# Mutations at a nanobody interface with a YCII-related protein

The nanobody covers a surface of helices, loops and a little strand on a YCII-related domain-containing protein from Cystobacterineae. Two patches rich in proline and leucine offer nonpolar contacts, while a helical stretch presents polar side chains. All structures and binding effects here come from computation, so they are plausible estimates rather than measurements.

Target sequence: MPSSLFFARLVPNRPDFPLSMTADEQATMRAHGEFLQGQFAAGTLVVAGPVLDPAGVFGMAVFEAESLDEVHRLLERDPARAVGRYEVASMGPSIVRPARPAGS

Starting nanobody: EVQLVESGGGLVQPGGSLTLSCAASGSTSSILLTAWYRQAPGKKRELVAGINFQGLTDYMDSVKGRFTISRDNAKNSVYLQMNSLRAEDTAVYYCAAVALRNPLTGWLIGYWGQGTLVTVSS

A model of the two together, with the target as the first chain:
């Protein structure tokens, strides 16, 4: 089956989360970063990062997968489930620039 | 490390104005977003206004049109201009910043100031 793109928004369980993280929550976010780096290396993560909305910071990611169900199963392994919830949606036809060569 | 110091609080009559200042020191280039929160006695702390490093702003609904957040990068300071003050604006106002802790991982960290009291009373 051909793969498609899926948008994911990670919404923290509380609005001030980045300002009030406990030591355990900081460790969870470190593990979340490692999870995302692994998905990037595997080719399933296209882009991810924090969205600096002044009304509240949230995470975003774009995944390449064969189905929405596949993305949901993938995200079950994300440690960030402990500190937030994912909202996932299919993307329509998209424009994506090629990967930059090393040293560009 | 970032340190934040608020100033400008005080007693003001309804309809009056105040300017709050938040001076940042330390690793100020790591700051990605600065916000004002407030907490009245017995209430939850609530976001009042925010400004990100690119200058995008947002406000809680009850202060839109009355409050303005701005930034002076040369002074490492963020301001909250408060006009048309009402009794319900009475609270301790806190400056907070979200900063980049690790640029390789995008890991964020938060800092808080000590707070400045604003009292709106006849």
């Amino acid at each position: 089956m051909p793969s498609s793109l899926f948008f994911a928004r990670l919404v923290p369980n509380r609005p001030d989360f980045p300002l009030s993280m406990t030591a355990d929550e900081q460790a969870t976010m470190r593990a979340h970063g490692e999870f995302l780096q692994g998905q990037f290396a595997a080719g399933t993560l296209v882009v991810a990062g924090p969205v600096l909305d002044p009304a509240g910071v949230f995470g975003m990611a774009v995944f390449e997968a064969e189905s929405l169900d596949e993305v949901h199963r993938l995200l079950e392994r994300d440690p960030a489930r402990a500190v937030g919830r994912y909202e996932v949606a299919s993307m329509g036809p998209s424009i994506v620039r090629p990967a930059r060569p090393a040293g560009s | 490390e970032v340190q934040l110091v608020e100033s400008g609080g005080g007693l003001v009559q309804p309809g009056g104005s105040l300017t709050l200042s938040c001076a940042a020191s330390g690793s100020t280039s790591s700051i990605l977003l600065t916000a004002w929160y407030r907490q009245a006695p017995g209430k939850k702390r609530e976001l009042v206004a925010g400004i990100n490093f690119q200058g995008l702003t947002d406000y809680m609904d009850s202060v839109k049109g009355r409050f303005t957040i701005s930034r002076d990068n040369a002074k490492n300071s963020v301001y909250l201009q408060m006009n048309s003050l009402r009794a319900e604006d009475t609270a301790v106002y806190y400056c907070a910043a979200v900063a980049l802790r690790n640029p390789l991982t995008g890991w964020l960290i938060g800092y808080w100031g000590q707070g400045t009291l604003v009292t709106v009373s006849s």

Residues are numbered sequentially along each chain, not by an antibody scheme. Initially, CDR1 and CDR2 cover the target loop at L52, P54 and A55, while CDR3 reaches target P18, L19, Q26, R30 and P50. Each mutant is made from the running best and compared with it. All mutations are in the binder, and target residues are labelled as such.

## V98M + L104T

In CDR3, V98 rests against target P18 and L19, and L104 only grazes target Q37. Predicted binding is essentially unchanged, and neither mutation is kept. M98 retains both contacts and also reaches target V57, while T104 remains peripheral. Position 98 appears to have room for a longer nonpolar side chain, without evident benefit in this pairing.

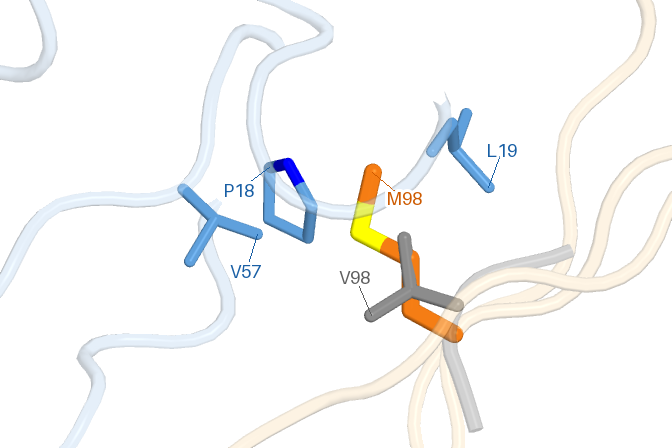
V98M, with the old side chain in gray, the new one in orange, and target P18, L19 and V57 in blue. In every panel, a dashed line is a polar contact in that particular model; the description keeps to bonds found in a majority of the models.

## L56V + I109S

L56 in CDR2 lies against target P54, and I109 in CDR3 brushes target P18. The mutant is a better predicted binder and becomes the running best. V56 and S109 make much the same contacts as their predecessors, so the contacts do not explain the gain, and neither mutation can be credited alone.

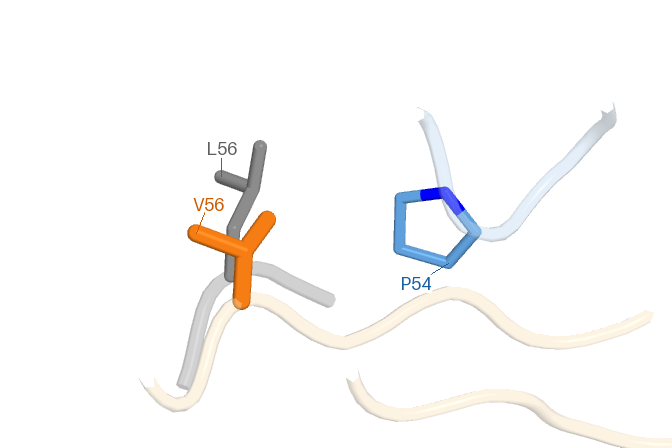
L56V beside target P54.

## L33V + R101Y

In the running best, L33 of CDR1 touches target P54, and R101 of CDR3 sits near the like charge of target R30. Predicted binding is weaker, and the pair is dropped. V33 contacts target L52 and V57 instead, Y101 finds no stable partner, and binder V98 gains target V57. Losing the proline contact may outweigh any relief of repulsion, although the two effects cannot be separated.

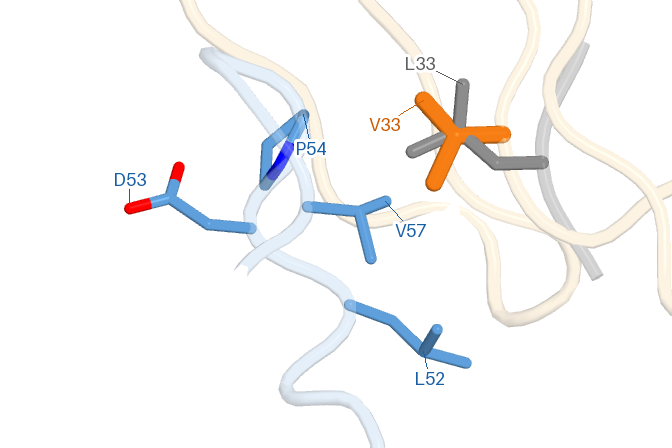
L33V with target L52, D53, P54 and V57.

## D58I + W107N

D58 in CDR2 touches target P54 and lies close to another acid, target D53. W107 in CDR3 has no persistent contact in the running best. This pair gives a poorer predicted binder and is not kept. I58 covers target P54 and A55, and N107 hydrogen-bonds to the backbone of target M29. Both changes look favorable, leaving the loss unexplained by the contacts.

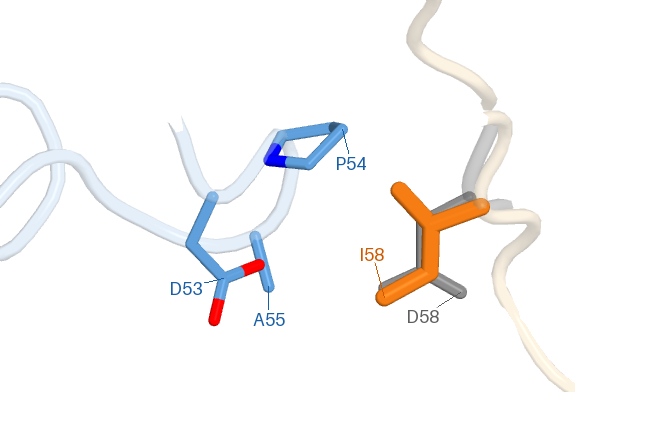
D58I with target D53, P54 and A55.

## W107E

The loosely engaged W107 now changes alone, to glutamate. Predicted binding is stronger, and the mutation is carried forward. E107 hydrogen-bonds to target Q26, lies along target R30 and forms a salt bridge with it. Nearby, binder T105 settles on target G33, and the backbone of binder L108 bonds to target Q26. The carboxylate probably complements the helix's positive charge and hydrogen-bond donors, helping to seat this part of CDR3.

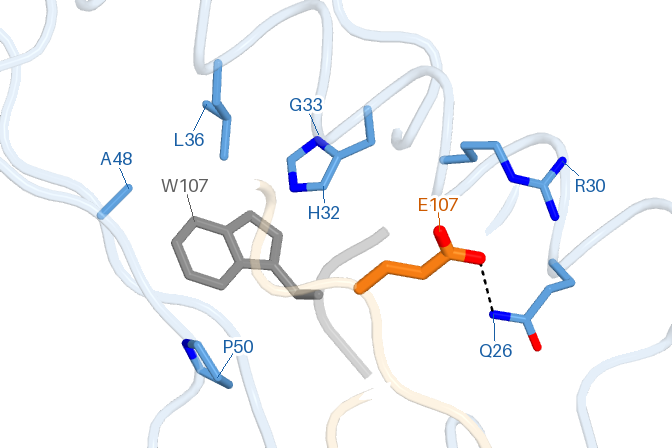
W107E amid target residues including Q26, R30 and G33.

## L108W + G110W

In CDR3, L108 contacts target P50 and bonds through its backbone to target Q26, while G110 shares a backbone-to-backbone hydrogen bond with target P18. With both tryptophans, predicted binding is much weaker, and the running best stands. The nanobody cannot be placed reliably, so no new contacts can be assigned. Two large rings may overcrowd a segment whose backbone runs close to the target.

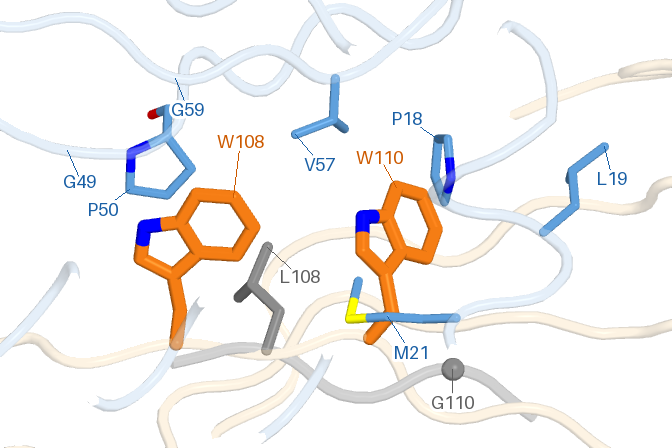
L108W + G110W with target residues including P18, L19, P50 and V57.

## E107Y

E107 holds target Q26 by a hydrogen bond and target R30 by a salt bridge. Tyrosine here makes a far poorer predicted binder, so glutamate stays. Y107 lies against target M29 and R30 but makes neither polar interaction. Binder L108 also loses its bond to target Q26, and framework R45 loses a salt bridge to target D16. This single mutation suggests that aromatic packing cannot replace the charge and hydrogen bonding of glutamate.

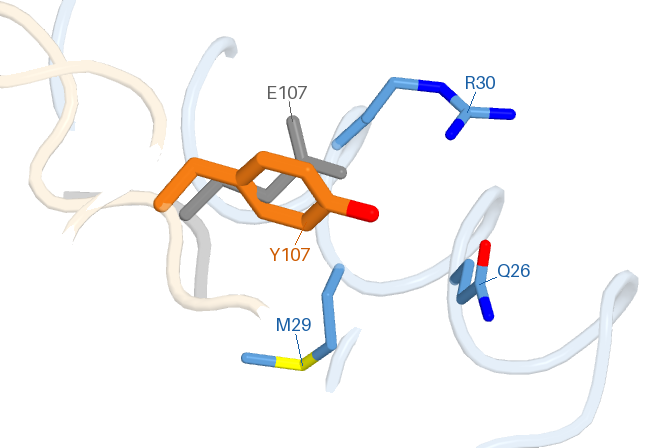
E107Y with target Q26, M29 and R30.

## E107Y + G110M

The same replacement of E107, the partner of target Q26 and R30, is combined with methionine at G110, whose backbone bonds to target P18. Predicted binding is again much weaker, and both are discarded. This time no dependable arrangement of the complex emerges. E107Y causes a large loss by itself, although the added bulk at 110 may unsettle the loop further.

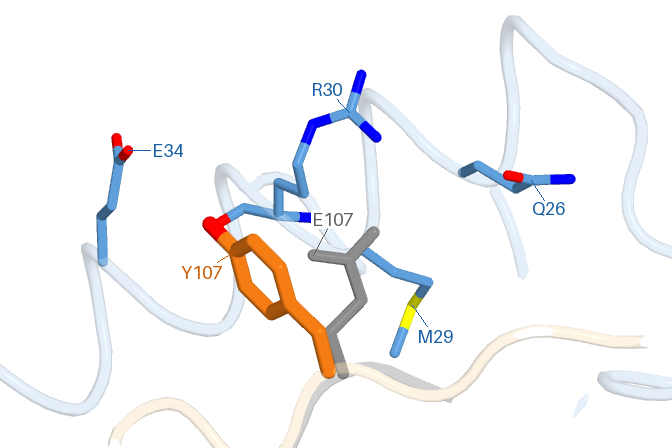
E107Y with target Q26, M29, R30 and E34.

## L33Y + E107G

L33 currently touches target L52 and P54, and E107 engages target Q26 and R30. The result is a much poorer predicted binder, which is set aside. Its position on the target is uncertain. Glycine necessarily removes the carboxylate, and tyrosine may fit badly against the target loop, but the share of each is unknown.

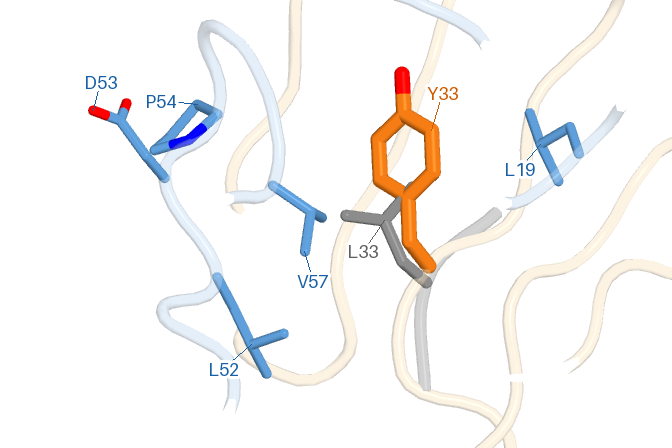
L33Y with target L19, L52, D53, P54 and V57.

## V56M + G110A

V56 rests on target P54, and G110 makes its backbone bond to target P18. Predicted binding weakens, leaving the running best unchanged. M56 still touches target P54, whereas A110 contacts target L19 and lacks the hydrogen bond. Binder A96 loses target L19, and target A55 meets binder D58 instead of L47. Even a methyl group at 110 may shift the backbone, though V56M could also contribute.

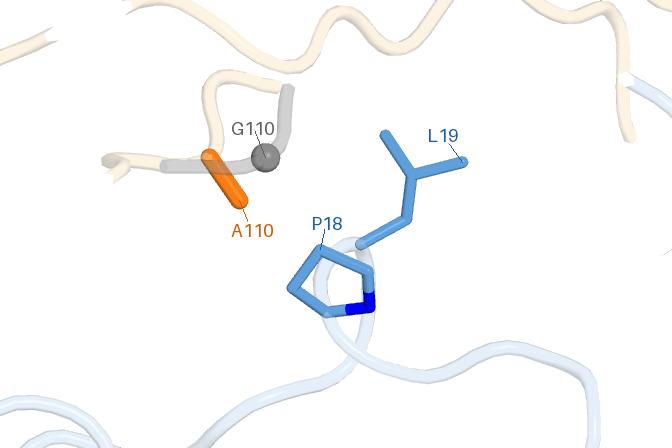
G110A beside target P18 and L19.

## G50A + N52T

In CDR2, G50 scarcely reaches target P54, and N52 hydrogen-bonds to the backbone of target L52. Together the mutations yield a better predicted binder, the new running best. A50 now meets target P54, and T52 trades the hydrogen bond for contact with target L52 and P54. Binder L108 gains target P18, binder D58 no longer lies close to target D53, and binder R45 loses its salt bridge to target D16. Small methyl-bearing side chains plausibly fill space around this nonpolar loop, but neither is tested alone.

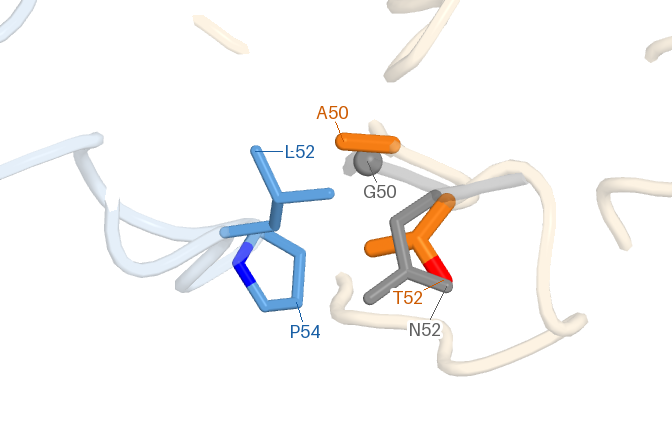
G50A + N52T with target L52 and P54.

## R101A + T105K

In CDR3, R101 remains near the positive charge of target R30, and T105 sits on target G33. The mutant is a poorer predicted binder and is not retained. A101 has no lasting contact, while K105 exchanges the glycine contact for a salt bridge with target E34. An exposed ion pair may be worth less than a close fit to the helix, or R101 may have a role that its contacts do not reveal.

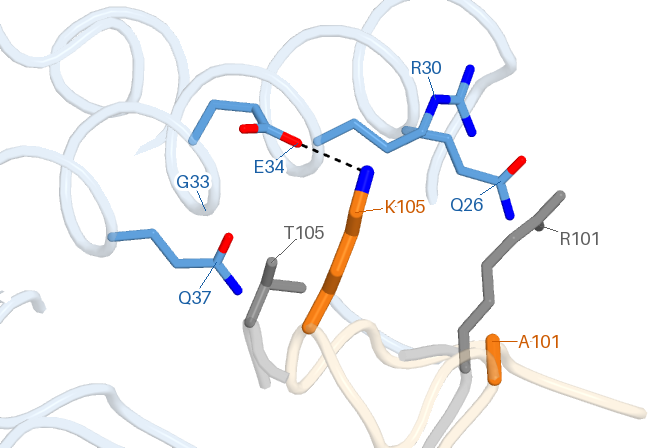
R101A + T105K with target Q26, R30, G33, E34 and Q37.

## V98N

V98 covers target P18 and L19. With asparagine in its place, predicted binding is far weaker, and valine stays. The complex is too uncertain for its contacts to be read. A polar amide would probably shed water here without finding hydrogen-bond partners, an explanation consistent with the earlier tolerance of nonpolar methionine.

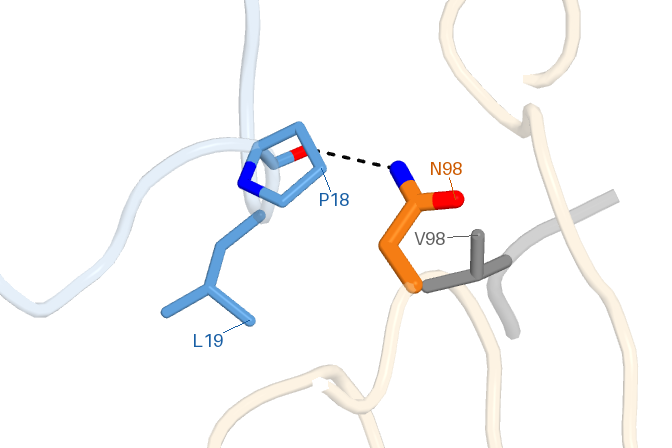
V98N beside target P18 and L19.

## L32W

L32 in CDR1 lies against target L52. Tryptophan produces a much poorer predicted binder and is not adopted. No reliable binding geometry is found. Because both side chains are hydrophobic, the likely problem is size or shape, with the rigid indole unable to fit where leucine does.

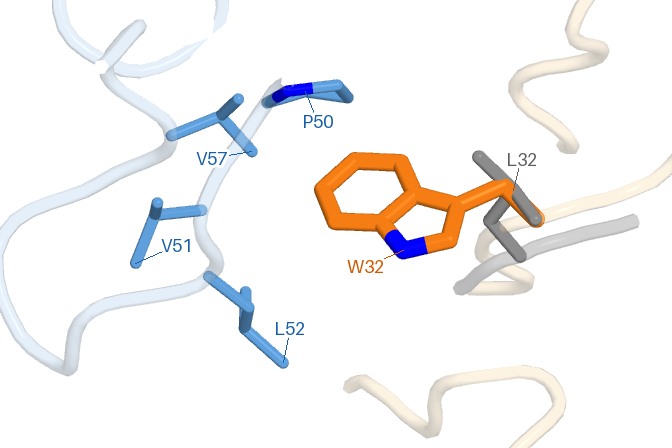
L32W with target P50, V51, L52 and V57.

## D58Y + G110I

D58 touches target P54, and G110 pairs with the backbone of target P18. Predicted binding is far weaker, so neither mutation is kept. Y58 covers target P54 and A55, I110 contacts target P18, L19 and M21, and binder L33 gains target P54. However, the backbone bond at 110 disappears, binder V98 and L108 lose target P18, and binder E107 loses its bond to target Q26. Isoleucine may wedge CDR3 out of position, although an effect of D58Y cannot be excluded.

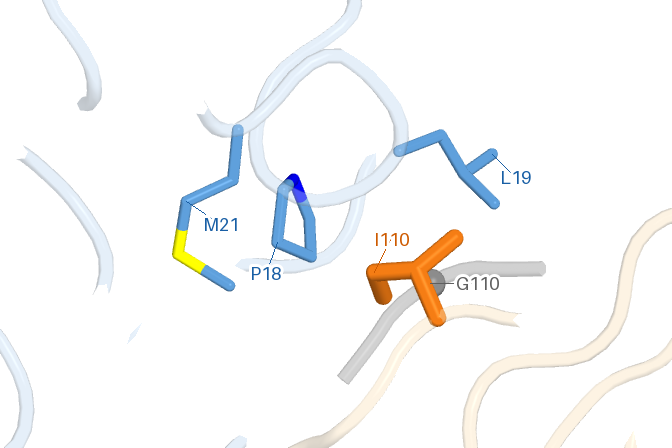
G110I with target P18, L19 and M21.

## A96V + L108I

In CDR3, A96 touches target L19, while L108 spans target P18 and P50 and bonds through its backbone to target Q26. This mutant is a poorer predicted binder, and the running best is retained. V96 still meets target L19, and I108 keeps target P18 and Q26 but loses P50. Binder S109 gains a hydrogen bond to target Q26. Isoleucine branches closer to the backbone than leucine, which may cost it the P50 contact, though the added bulk at 96 could also matter.

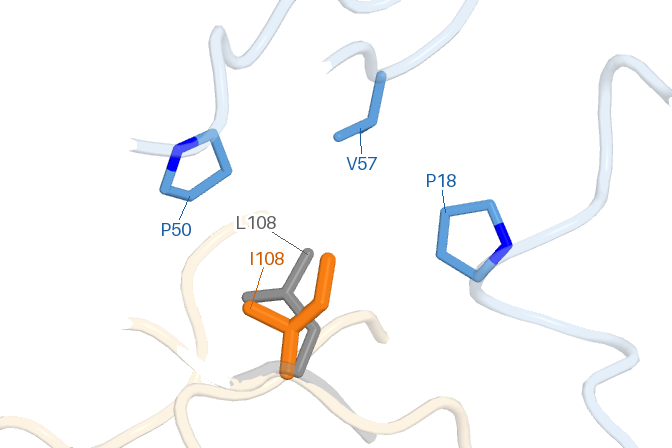
L108I with target P18, P50 and V57.

## G50A + N52T + L56V + W107E + I109S

The overall best design carries these five mutations. It is a far better predicted binder than the starting nanobody, and its interface is modelled with confidence.

Final nanobody: EVQLVESGGGLVQPGGSLTLSCAASGSTSSILLTAWYRQAPGKKRELVAAITFQGVTDYMDSVKGRFTISRDNAKNSVYLQMNSLRAEDTAVYYCAAVALRNPLTGELSGYWGQGTLVTVSS

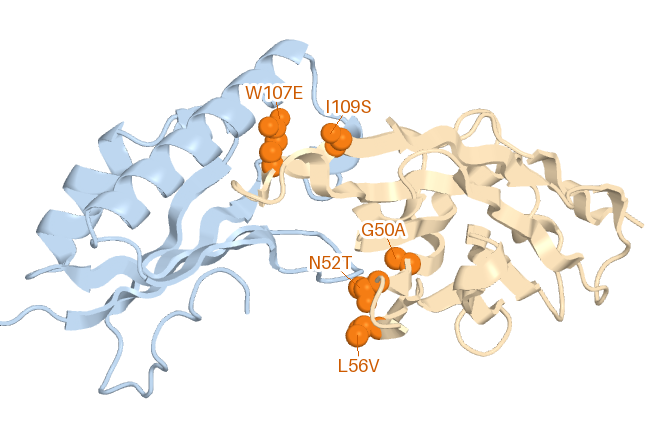
The final complex, with the target in pale blue, the binder in pale orange and the side chains that differ from the start as orange spheres.

## What the predictions favor against this target

At the target helix, the predictions favor glutamate at binder position 107, facing target Q26 and R30, over tryptophan or tyrosine. Over target P18 and L19, they favor a nonpolar residue such as valine or methionine at 98. Glycine at 110 preserves a backbone bond to target P18, and leucine at 108 reaches target P50, although both positions are changed only in double mutants.

Around target L52 and P54, the favored binder surface is compact and largely nonpolar, with leucines at 32 and 33 beside A50, T52 and V56. Extra contacts alone do not ensure stronger predicted binding. The changes to avoid are a bulky ring at 32, a polar amide at 98, loss of the acid at 107 and, probably, any side chain at 110.